Nanobody designs against a Planctomycetota ribonuclease III

The surface that the nanobody covered on this target, a ribonuclease III sequence from Planctomycetota, was mostly helical and largely hydrophobic. It took in one face of the N-terminal helix, with an arginine among its nonpolar side chains, along with part of a later helix and a nearby loop. All structures and binding effects described here came from calculation, not from experiment.

Target sequence: MDAKWLLQVVARRAFGDTPRYFVLDELGPDHCKCFKAAAQLGDKRFPAAWGTSKADVEQKAAKNALAHIYGDPIPYPAE

Starting nanobody: QVQLQESGGGLVQAGGSLRLSCAASGSGSGINVMGWYRQAPGKQRELLASIIGVNITNYADSVKDRFTISRDNAKNTVYLQINSLKPEDTAVYYCNSFVLSPDGNRYDYWGQGTQVTVSS

Predicted starting complex, target first:
Amino acid sequence: MDAKWLLQVVARRAFGDTPRYFVLDELGPDHCKCFKAAAQLGDKRFPAAWGTSKADVEQKAAKNALAHIYGDPIPYPAE
Amino acid sequence: QVQLQESGGGLVQAGGSLRLSCAASGSGSGINVMGWYRQAPGKQRELLASIIGVNITNYADSVKDRFTISRDNAKNTVYLQINSLKPEDTAVYYCNSFVLSPDGNRYDYWGQGTQVTVSS
């Protein structure tokens, strides 16, 4: 199950658009960077996550967005 | 399985307002996107407004200044407030429930529609 795919289905249905992902922060040296990112639908930005690559953080941000929509605990809190 | 029943349509003079209701019964597991659509004679059905949860909303540009979608969690009911009505708003208004399960299955449920007729 691909969280970005599920969020895209929801975004297309509700907004006629795709989710956007915003990198909000980076930490660490060039060979060991972590990225903070959040998914956004329309004007709503969902809880951010940290990940070890841009691809990794986007999947985690999508999982946070889906959890938020479901009313579930955020699986990858960024504080 | 979800069943939907729309109400609140009718005949109204131009400039008037109506509040449409969509009562949902039954249950589904997953993300629920509720939407209001309309279809005028000879035209395609168009999305007017959508809501996820209680406050994640979107509107078609043509109606965003006159229509408001809202949800009452306790009553499992979605509303469409339609203000400043014009003759061109005459249509059958439909409620839709889209359910995306955790497994990726997609379900669409439609109501029977409620007629809104706006006289000049």

Residues were numbered sequentially along each chain, not by an antibody scheme. At the start, the nanobody's CDR1 lay against the target's Val10, Arg13, Ala14, Ile69 and Tyr70. CDR2 covered Ala14, Phe15 and Phe46, while CDR3 ran along Trp5, Leu6, Val9 and Arg13. Each design was made from, and compared with, the best one so far, called the reference.

1. The swap D108A, in CDR3, lowered predicted affinity sharply, and the starting nanobody remained the reference. Its Asp108 had formed a salt bridge with the target's Arg13. Alanine has neither the charge nor the reach for that pairing, and the variant could not be placed on the target with confidence. Since nothing else had changed, the acid facing Arg13 appeared to be an anchor of the interface.

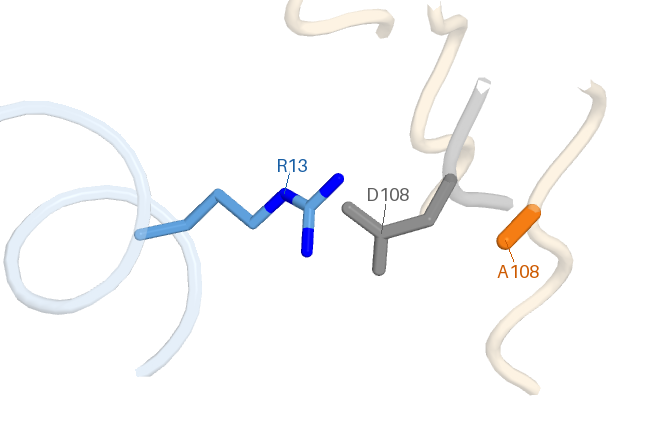
D108A beside the target's Arg13, with the old side chain in gray, the new one in orange and the target's residues in blue. Only one of the repeated predictions is pictured each time, with dashes for its possible hydrogen bonds; only those that persist from model to model count as bonds in the text.

2. With S101Q in CDR3, the nanobody was predicted to bind more tightly, and this design became the reference. Ser101 had only grazed the target's Leu6, whereas the longer glutamine brushed both Leu6 and Tyr70. A polar side chain with more reach may have suited the rim of the site, although such light contacts were thin evidence for a mechanism.

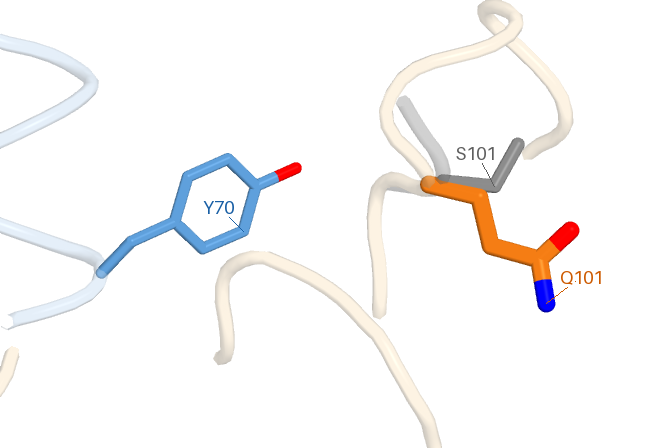
The S101Q swap, shown with the target's Tyr70.

3. V99I, also in CDR3, outperformed the reference in silico and was carried forward alongside Gln101. Neither valine nor isoleucine made lasting contact with the target, so the contacts did not explain the gain. The extra carbon may have helped to support the loop between the nanobody's Phe98 and Leu100, both of which did lie against the target.

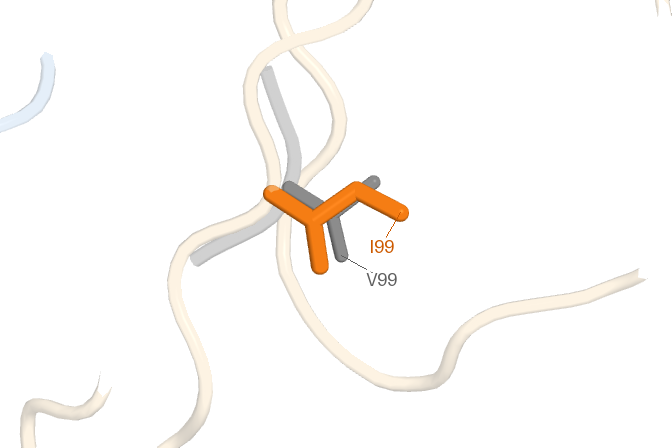
The V99I swap, with no target residue near enough to be drawn.

4. The CDR3 design F98E scored far below the reference. The nanobody's Phe98 had rested against the target's Val9 and Arg13, and with glutamate there no reliable binding mode emerged. An acid near an arginine might look attractive, but the ring had offered a broad nonpolar face to both the valine and the arginine's long side chain. Glutamate probably gave up that packing and put a charge where water could not easily reach it.

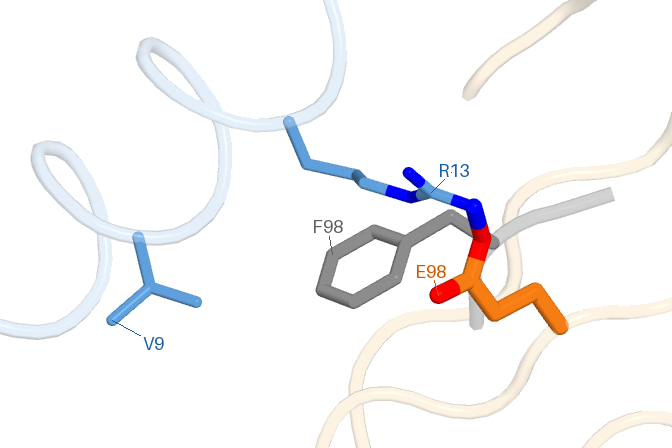
The F98E swap, shown with the target's Val9 and Arg13.

5. I31V in CDR1, combined with G104S and R106N in CDR3, was predicted to bind much more weakly. The nanobody's Ile31 had sat against the target's Val10 and Ile69. Gly104 had lightly touched Met1, Trp5 and Leu6 of the target, and Arg106 had skimmed Trp5 and Val9. The variant's position on the target was too uncertain to give new contacts. Shortening a hydrophobic contact residue, restricting a flexible glycine and removing a long side chain could each have contributed, and their effects could not be separated.

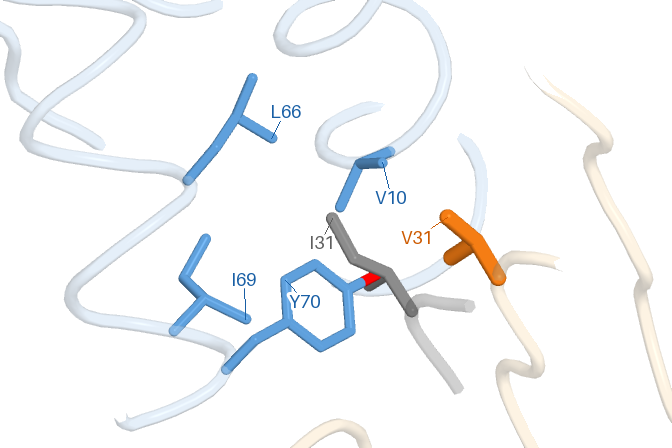
The I31V swap, shown with the target's Val10, Leu66, Ile69 and Tyr70.

6. G30V in CDR1, with I52G and N58F in CDR2, underperformed by a wide margin in silico. Gly30 had just reached the target's Tyr70, and Val30 held no stable contact. Ile52 had covered the target's Ala14, whereas glycine merely grazed Ile69. Asn58 had lain against the target's Phe15 and hydrogen-bonded to the backbone of Ala14; phenylalanine met Phe15, Leu41 and Lys44 but could not make that bond.

The whole nanobody also shifted. Its Asn32 came against the target's Tyr70, its Ser50 met Phe15, and its Gly53 made a main-chain hydrogen bond with Ile69. Meanwhile its Ile31 left Val10 and Ile69, and its Val33 left Arg13. The new contacts seemed a poor exchange for the original fit, though no single swap could be blamed.

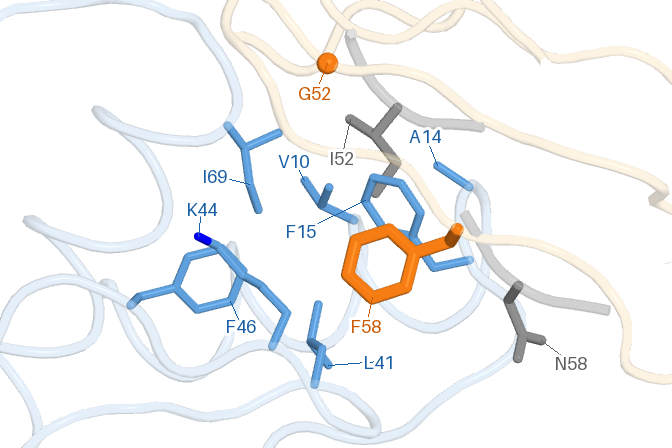
N58F and I52G, shown with the target's Val10, Ala14, Phe15, Leu41, Lys44, Phe46 and Ile69.

7. For I52H in CDR2, together with L100N and D108F in CDR3, predicted affinity was far lower. In the reference, Ile52 had contacted the target's Ala14, Leu100 had covered Leu6 and Val9, and Asp108 had paired with Arg13. The variant had no well-defined place on the target. It set more polar groups against hydrophobic surface and removed the salt bridge. Design 1 suggested that losing the acid could have been enough, so this result said little about the other swaps.

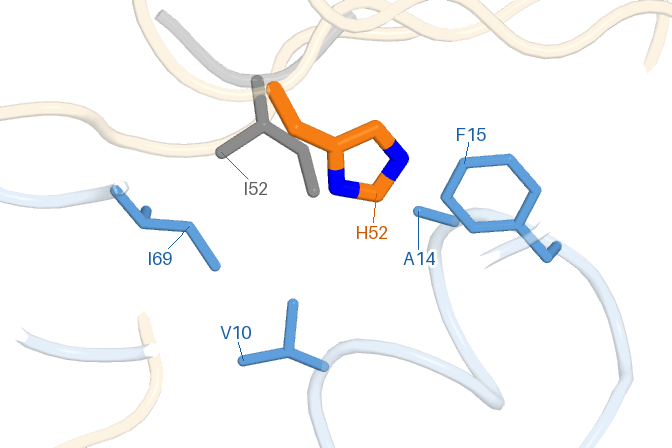
I52H, with the variant laid onto the earlier design's pose beside the target's Val10, Ala14, Phe15 and Ile69.

8. F98K, in CDR3, was expected to hurt binding severely. The ring that had lain on the target's Val9 and Arg13 gave way to a flexible, positively charged chain, and no trustworthy complex was obtained. Repulsion from Arg13 may have played a part, but glutamate had also fared very badly here. The simplest reading of both designs was that this position needed a large, uncharged packing surface.

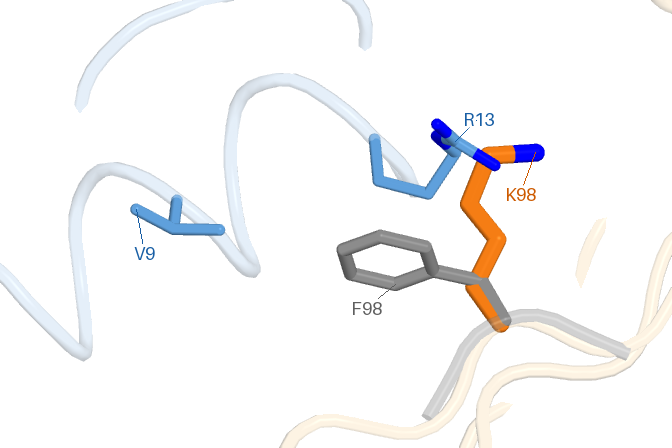
F98K, with the variant laid onto the earlier design's pose beside the target's Val9 and Arg13.

9. The combination of S50A in CDR2 with Q101D and P102L in CDR3 scored below the reference. Alanine kept Ser50's packing against the target's Ala14 but lost the hydrogen bond to its backbone. Gln101 had brushed the target's Leu6, and Pro102 both Met1 and Leu6; their replacements brushed only Met1. Elsewhere, the nanobody's Ile52 gained contact with Val10, and its Val54 met Tyr70 and made a main-chain hydrogen bond with Ile69, while its Ile31 lost Ile69. The missing hydroxyl was a plausible cause, but so were the removal of the earlier glutamine and the loss of proline's rigidity.

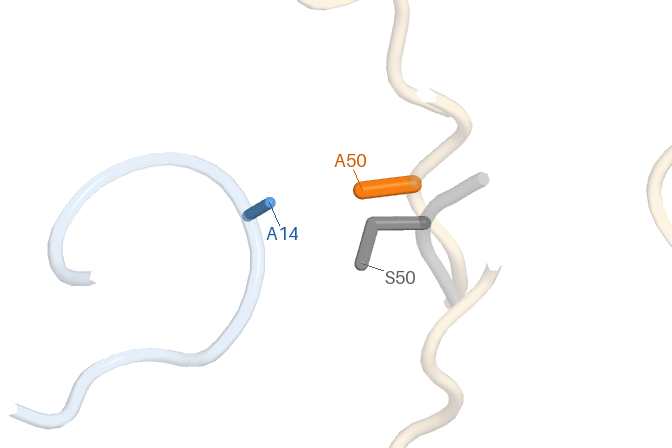
The S50A swap, shown with the target's Ala14.

10. With D103Y, near the tip of CDR3, predicted affinity was lower. Both aspartate and tyrosine made only glancing contact with the target's Met1, so the contacts offered no clear explanation. The ring found no new surface to cover, and the loop may have preferred an acid at this peripheral position.

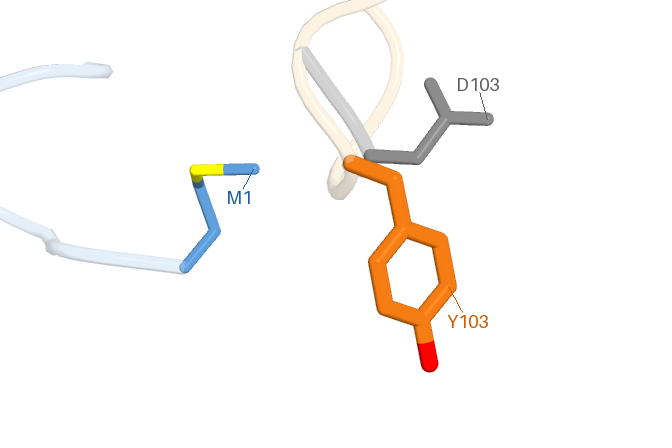
The D103Y swap, shown with the target's Met1.

11. R106Y, in CDR3, underperformed in silico. The nanobody's Arg106 had rested lightly on the target's Trp5 and Val9, but tyrosine kept no consistent contact with either. An aromatic ring does not necessarily stack on a nearby tryptophan. Here a flexible chain was probably better able to follow the side of the helix.

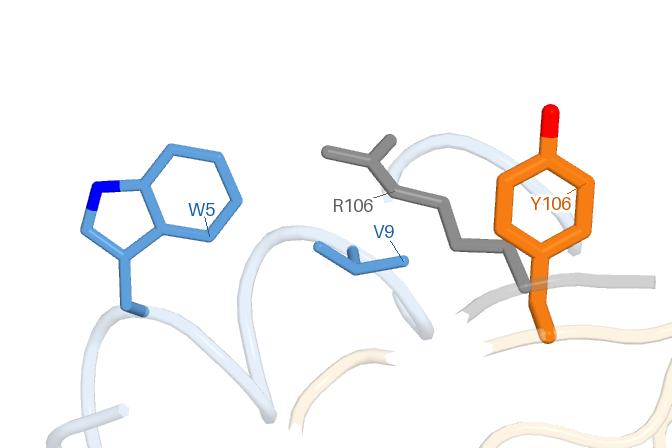
The R106Y swap, shown with the target's Trp5 and Val9.

12. The CDR3 swap D103E left predicted affinity about the same and was not adopted. Glutamate grazed the target's Met1 just as aspartate had. Set beside the tyrosine result, this suggested that acidic or strongly polar character mattered more here than exact length.

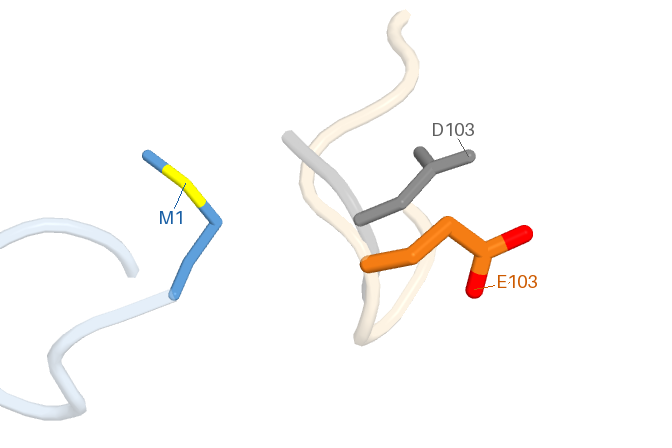
The D103E swap, shown with the target's Met1.

13. The design carrying G104R in CDR3 was predicted to bind more weakly. Gly104 had lain lightly against the target's Met1, Trp5 and Leu6, and arginine made firmer contact with Trp5 alone. CDR2 contacts changed too: Ile52 traded the target's Ala14 for Val10 and Tyr70, Val54 gained a main-chain hydrogen bond with Ile69, and Ile56 lost Phe46. In CDR1, Ile31 came away from Ile69. A bulky residue so close to the helix may have bought a local contact at the expense of the wider fit.

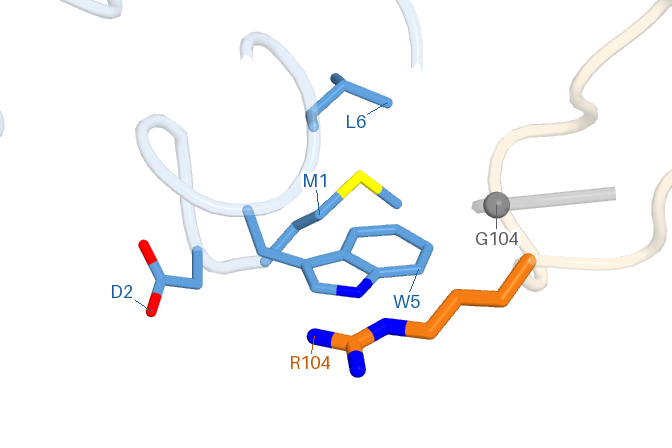
The G104R swap, shown with the target's Met1, Asp2, Trp5 and Leu6.

14. I56T in CDR2, with L100F and P102A in CDR3, scored far below the reference. Ile56 had leaned on the target's Phe15 and Phe46, Leu100 had fitted against Leu6 and Val9, and Pro102 had skimmed Met1 and Leu6. No dependable arrangement of the two proteins was found. Threonine offered less nonpolar surface to the aromatic rings, phenylalanine may have been too bulky for the leucine's place, and alanine may have loosened the loop. Any of these could have accounted for the drop.

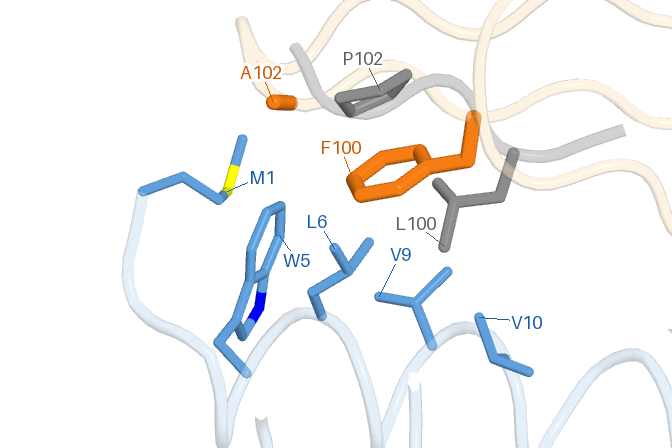
L100F and P102A, shown with the target's Met1, Trp5, Leu6, Val9 and Val10.

15. S50T, in CDR2, raised predicted affinity and became the reference, retaining Ile99 and Gln101. Like serine, threonine lay against the target's Ala14 and hydrogen-bonded to its backbone. With the partners unchanged, the benefit presumably came from the added methyl group, which could fill a little space or hold the hydroxyl in position. Unlike the alanine in design 9, it added nonpolar surface without sacrificing the bond.

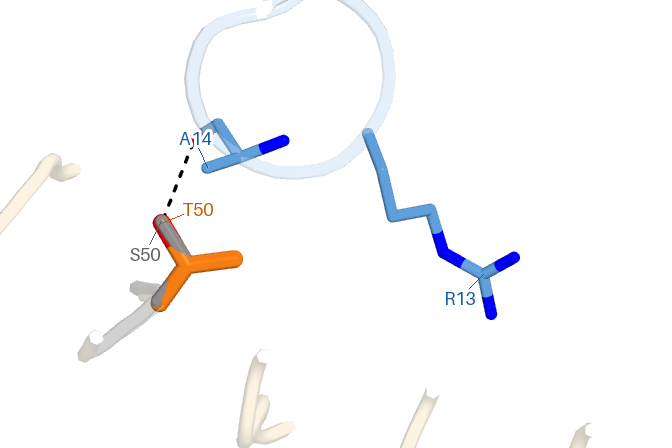
The S50T swap, shown with the target's Arg13 and Ala14.

16. The CDR3 design R106Q scored about level with the reference, which was kept. Arg106 had been well seated on the target's Trp5 and Val9 in this reference, and glutamine touched both more lightly. The positive charge therefore seemed dispensable. Given the poorer result with tyrosine, the position appeared to suit a fairly long, flexible side chain.

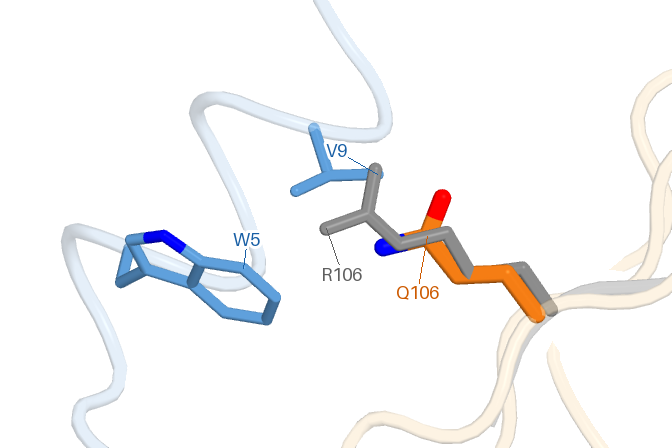
The R106Q swap, shown with the target's Trp5 and Val9.

17. S29G in CDR1, together with N55D and T57S in CDR2, was predicted to bind more tightly, and all three swaps passed into the reference. Position 29 made no sustained contact before or after, and position 57 only brushed the target's Phe15 in either form. Asn55 had lacked a regular partner, but Asp55 formed a salt bridge with the target's Lys44. That charge pair at the edge of the hydrophobic patch was the most visible explanation, although N55D was never tested alone and the gain belonged to the set.

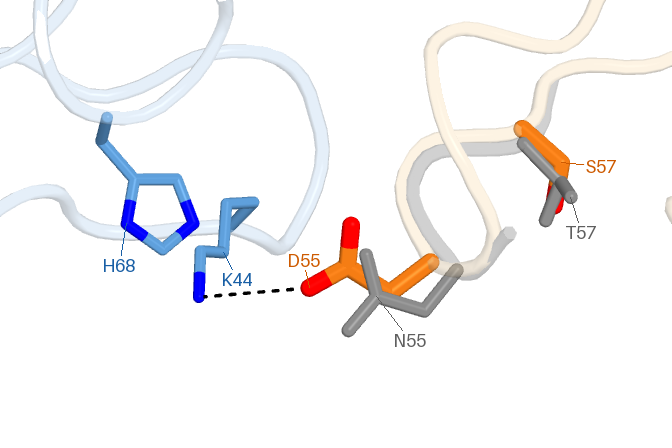
N55D and T57S, shown with the target's Lys44 and His68.

18. N105R, in CDR3, made no appreciable difference in silico and was not retained. Neither asparagine nor arginine engaged the target persistently. This position probably faced solvent, which would explain why it accepted an arginine when the adjacent position 104 had not.

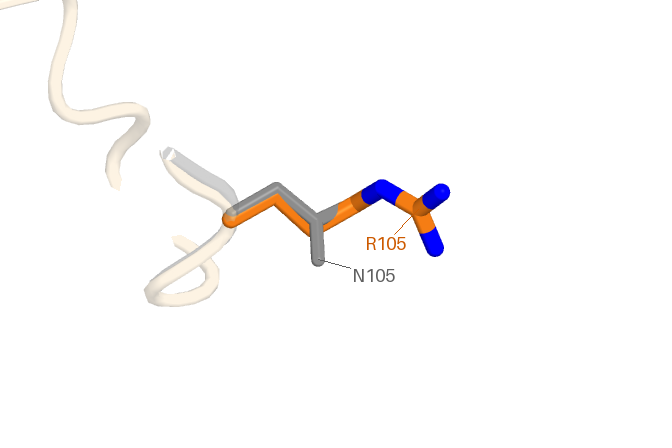
The N105R swap, with no target residue near enough to be drawn.

19. With I52V in CDR2, predicted affinity was essentially unchanged, and isoleucine stayed. The nanobody's Ile52 had sat against the target's Ala14 and Ile69, while valine made looser contact with those residues and Val10. A slightly smaller branched hydrophobe thus seemed sufficient. The glycine and histidine tried here had come with other swaps, so their own effects remained unknown.

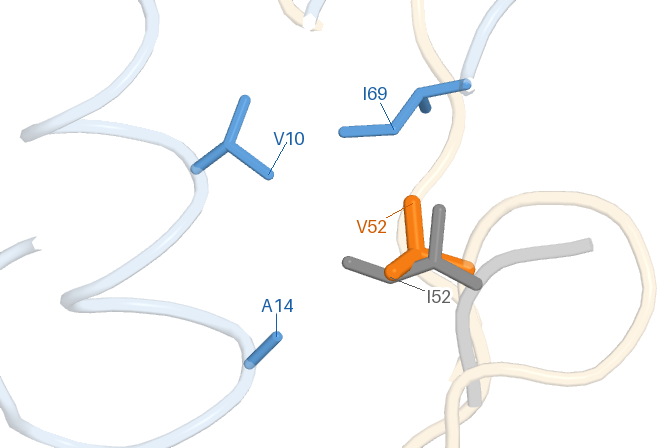
The I52V swap, shown with the target's Val10, Ala14 and Ile69.

The best nanobody overall was design 17, which carried S29G, S50T, N55D, T57S, V99I and S101Q. It scored far above the starting nanobody, and its interface was modelled with confidence.

Final nanobody: QVQLQESGGGLVQAGGSLRLSCAASGSGGGINVMGWYRQAPGKQRELLATIIGVDISNYADSVKDRFTISRDNAKNTVYLQINSLKPEDTAVYYCNSFILQPDGNRYDYWGQGTQVTVSS

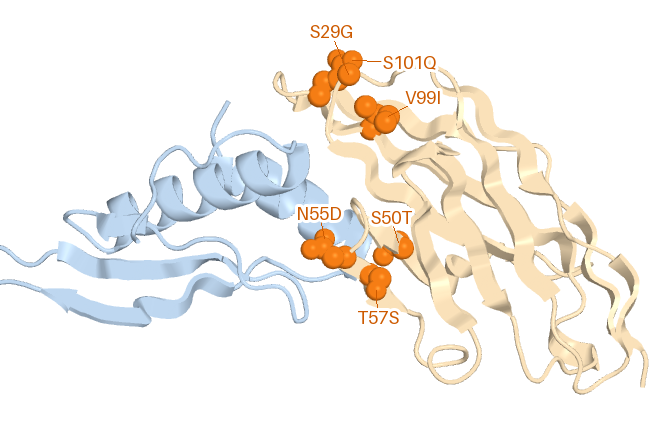
The whole final complex, with the target in pale blue, the nanobody in pale orange and the side chains that differ from the start as orange spheres.

The predictions favored a binder that held the target's Arg13 with both charge and packing. The clearest requirements were an acid at nanobody position 108 and an uncharged ring at 98, lying across Val9 and Arg13. The nanobody's Asn96 also hydrogen-bonded to that arginine, and its Val33 covered Arg13 and Ala14, although neither was varied. At the backbone of the target's Ala14, the favored design used small hydrogen-bonding side chains, Thr50 and Asn58, with threonine preferred to serine at 50.

Around this center, the predictions favored keeping aliphatic residues on the hydrophobic surface: the nanobody's Ile31 on Val10, Ile69 and Tyr70, isoleucine or valine at 52 near Ala14 and Ile69, Ile56 on Phe15 and Phe46, and Leu100 on Leu6 and Val9. The evidence for positions 31, 56 and 100 came from contacts and combined swaps. At the margins, the preferred nanobody residues were isoleucine at 99, glutamine at 101, an acid at 103, glycine at 104 and arginine or glutamine at 106, with an acid at 55 facing the target's Lys44 as a likely help. The changes to avoid, on these predictions, were removing the acid at 108, placing either charge at 98, and adding bulk of the kind tried at the CDR3 rim, namely tyrosine at 103 or 106 and arginine at 104.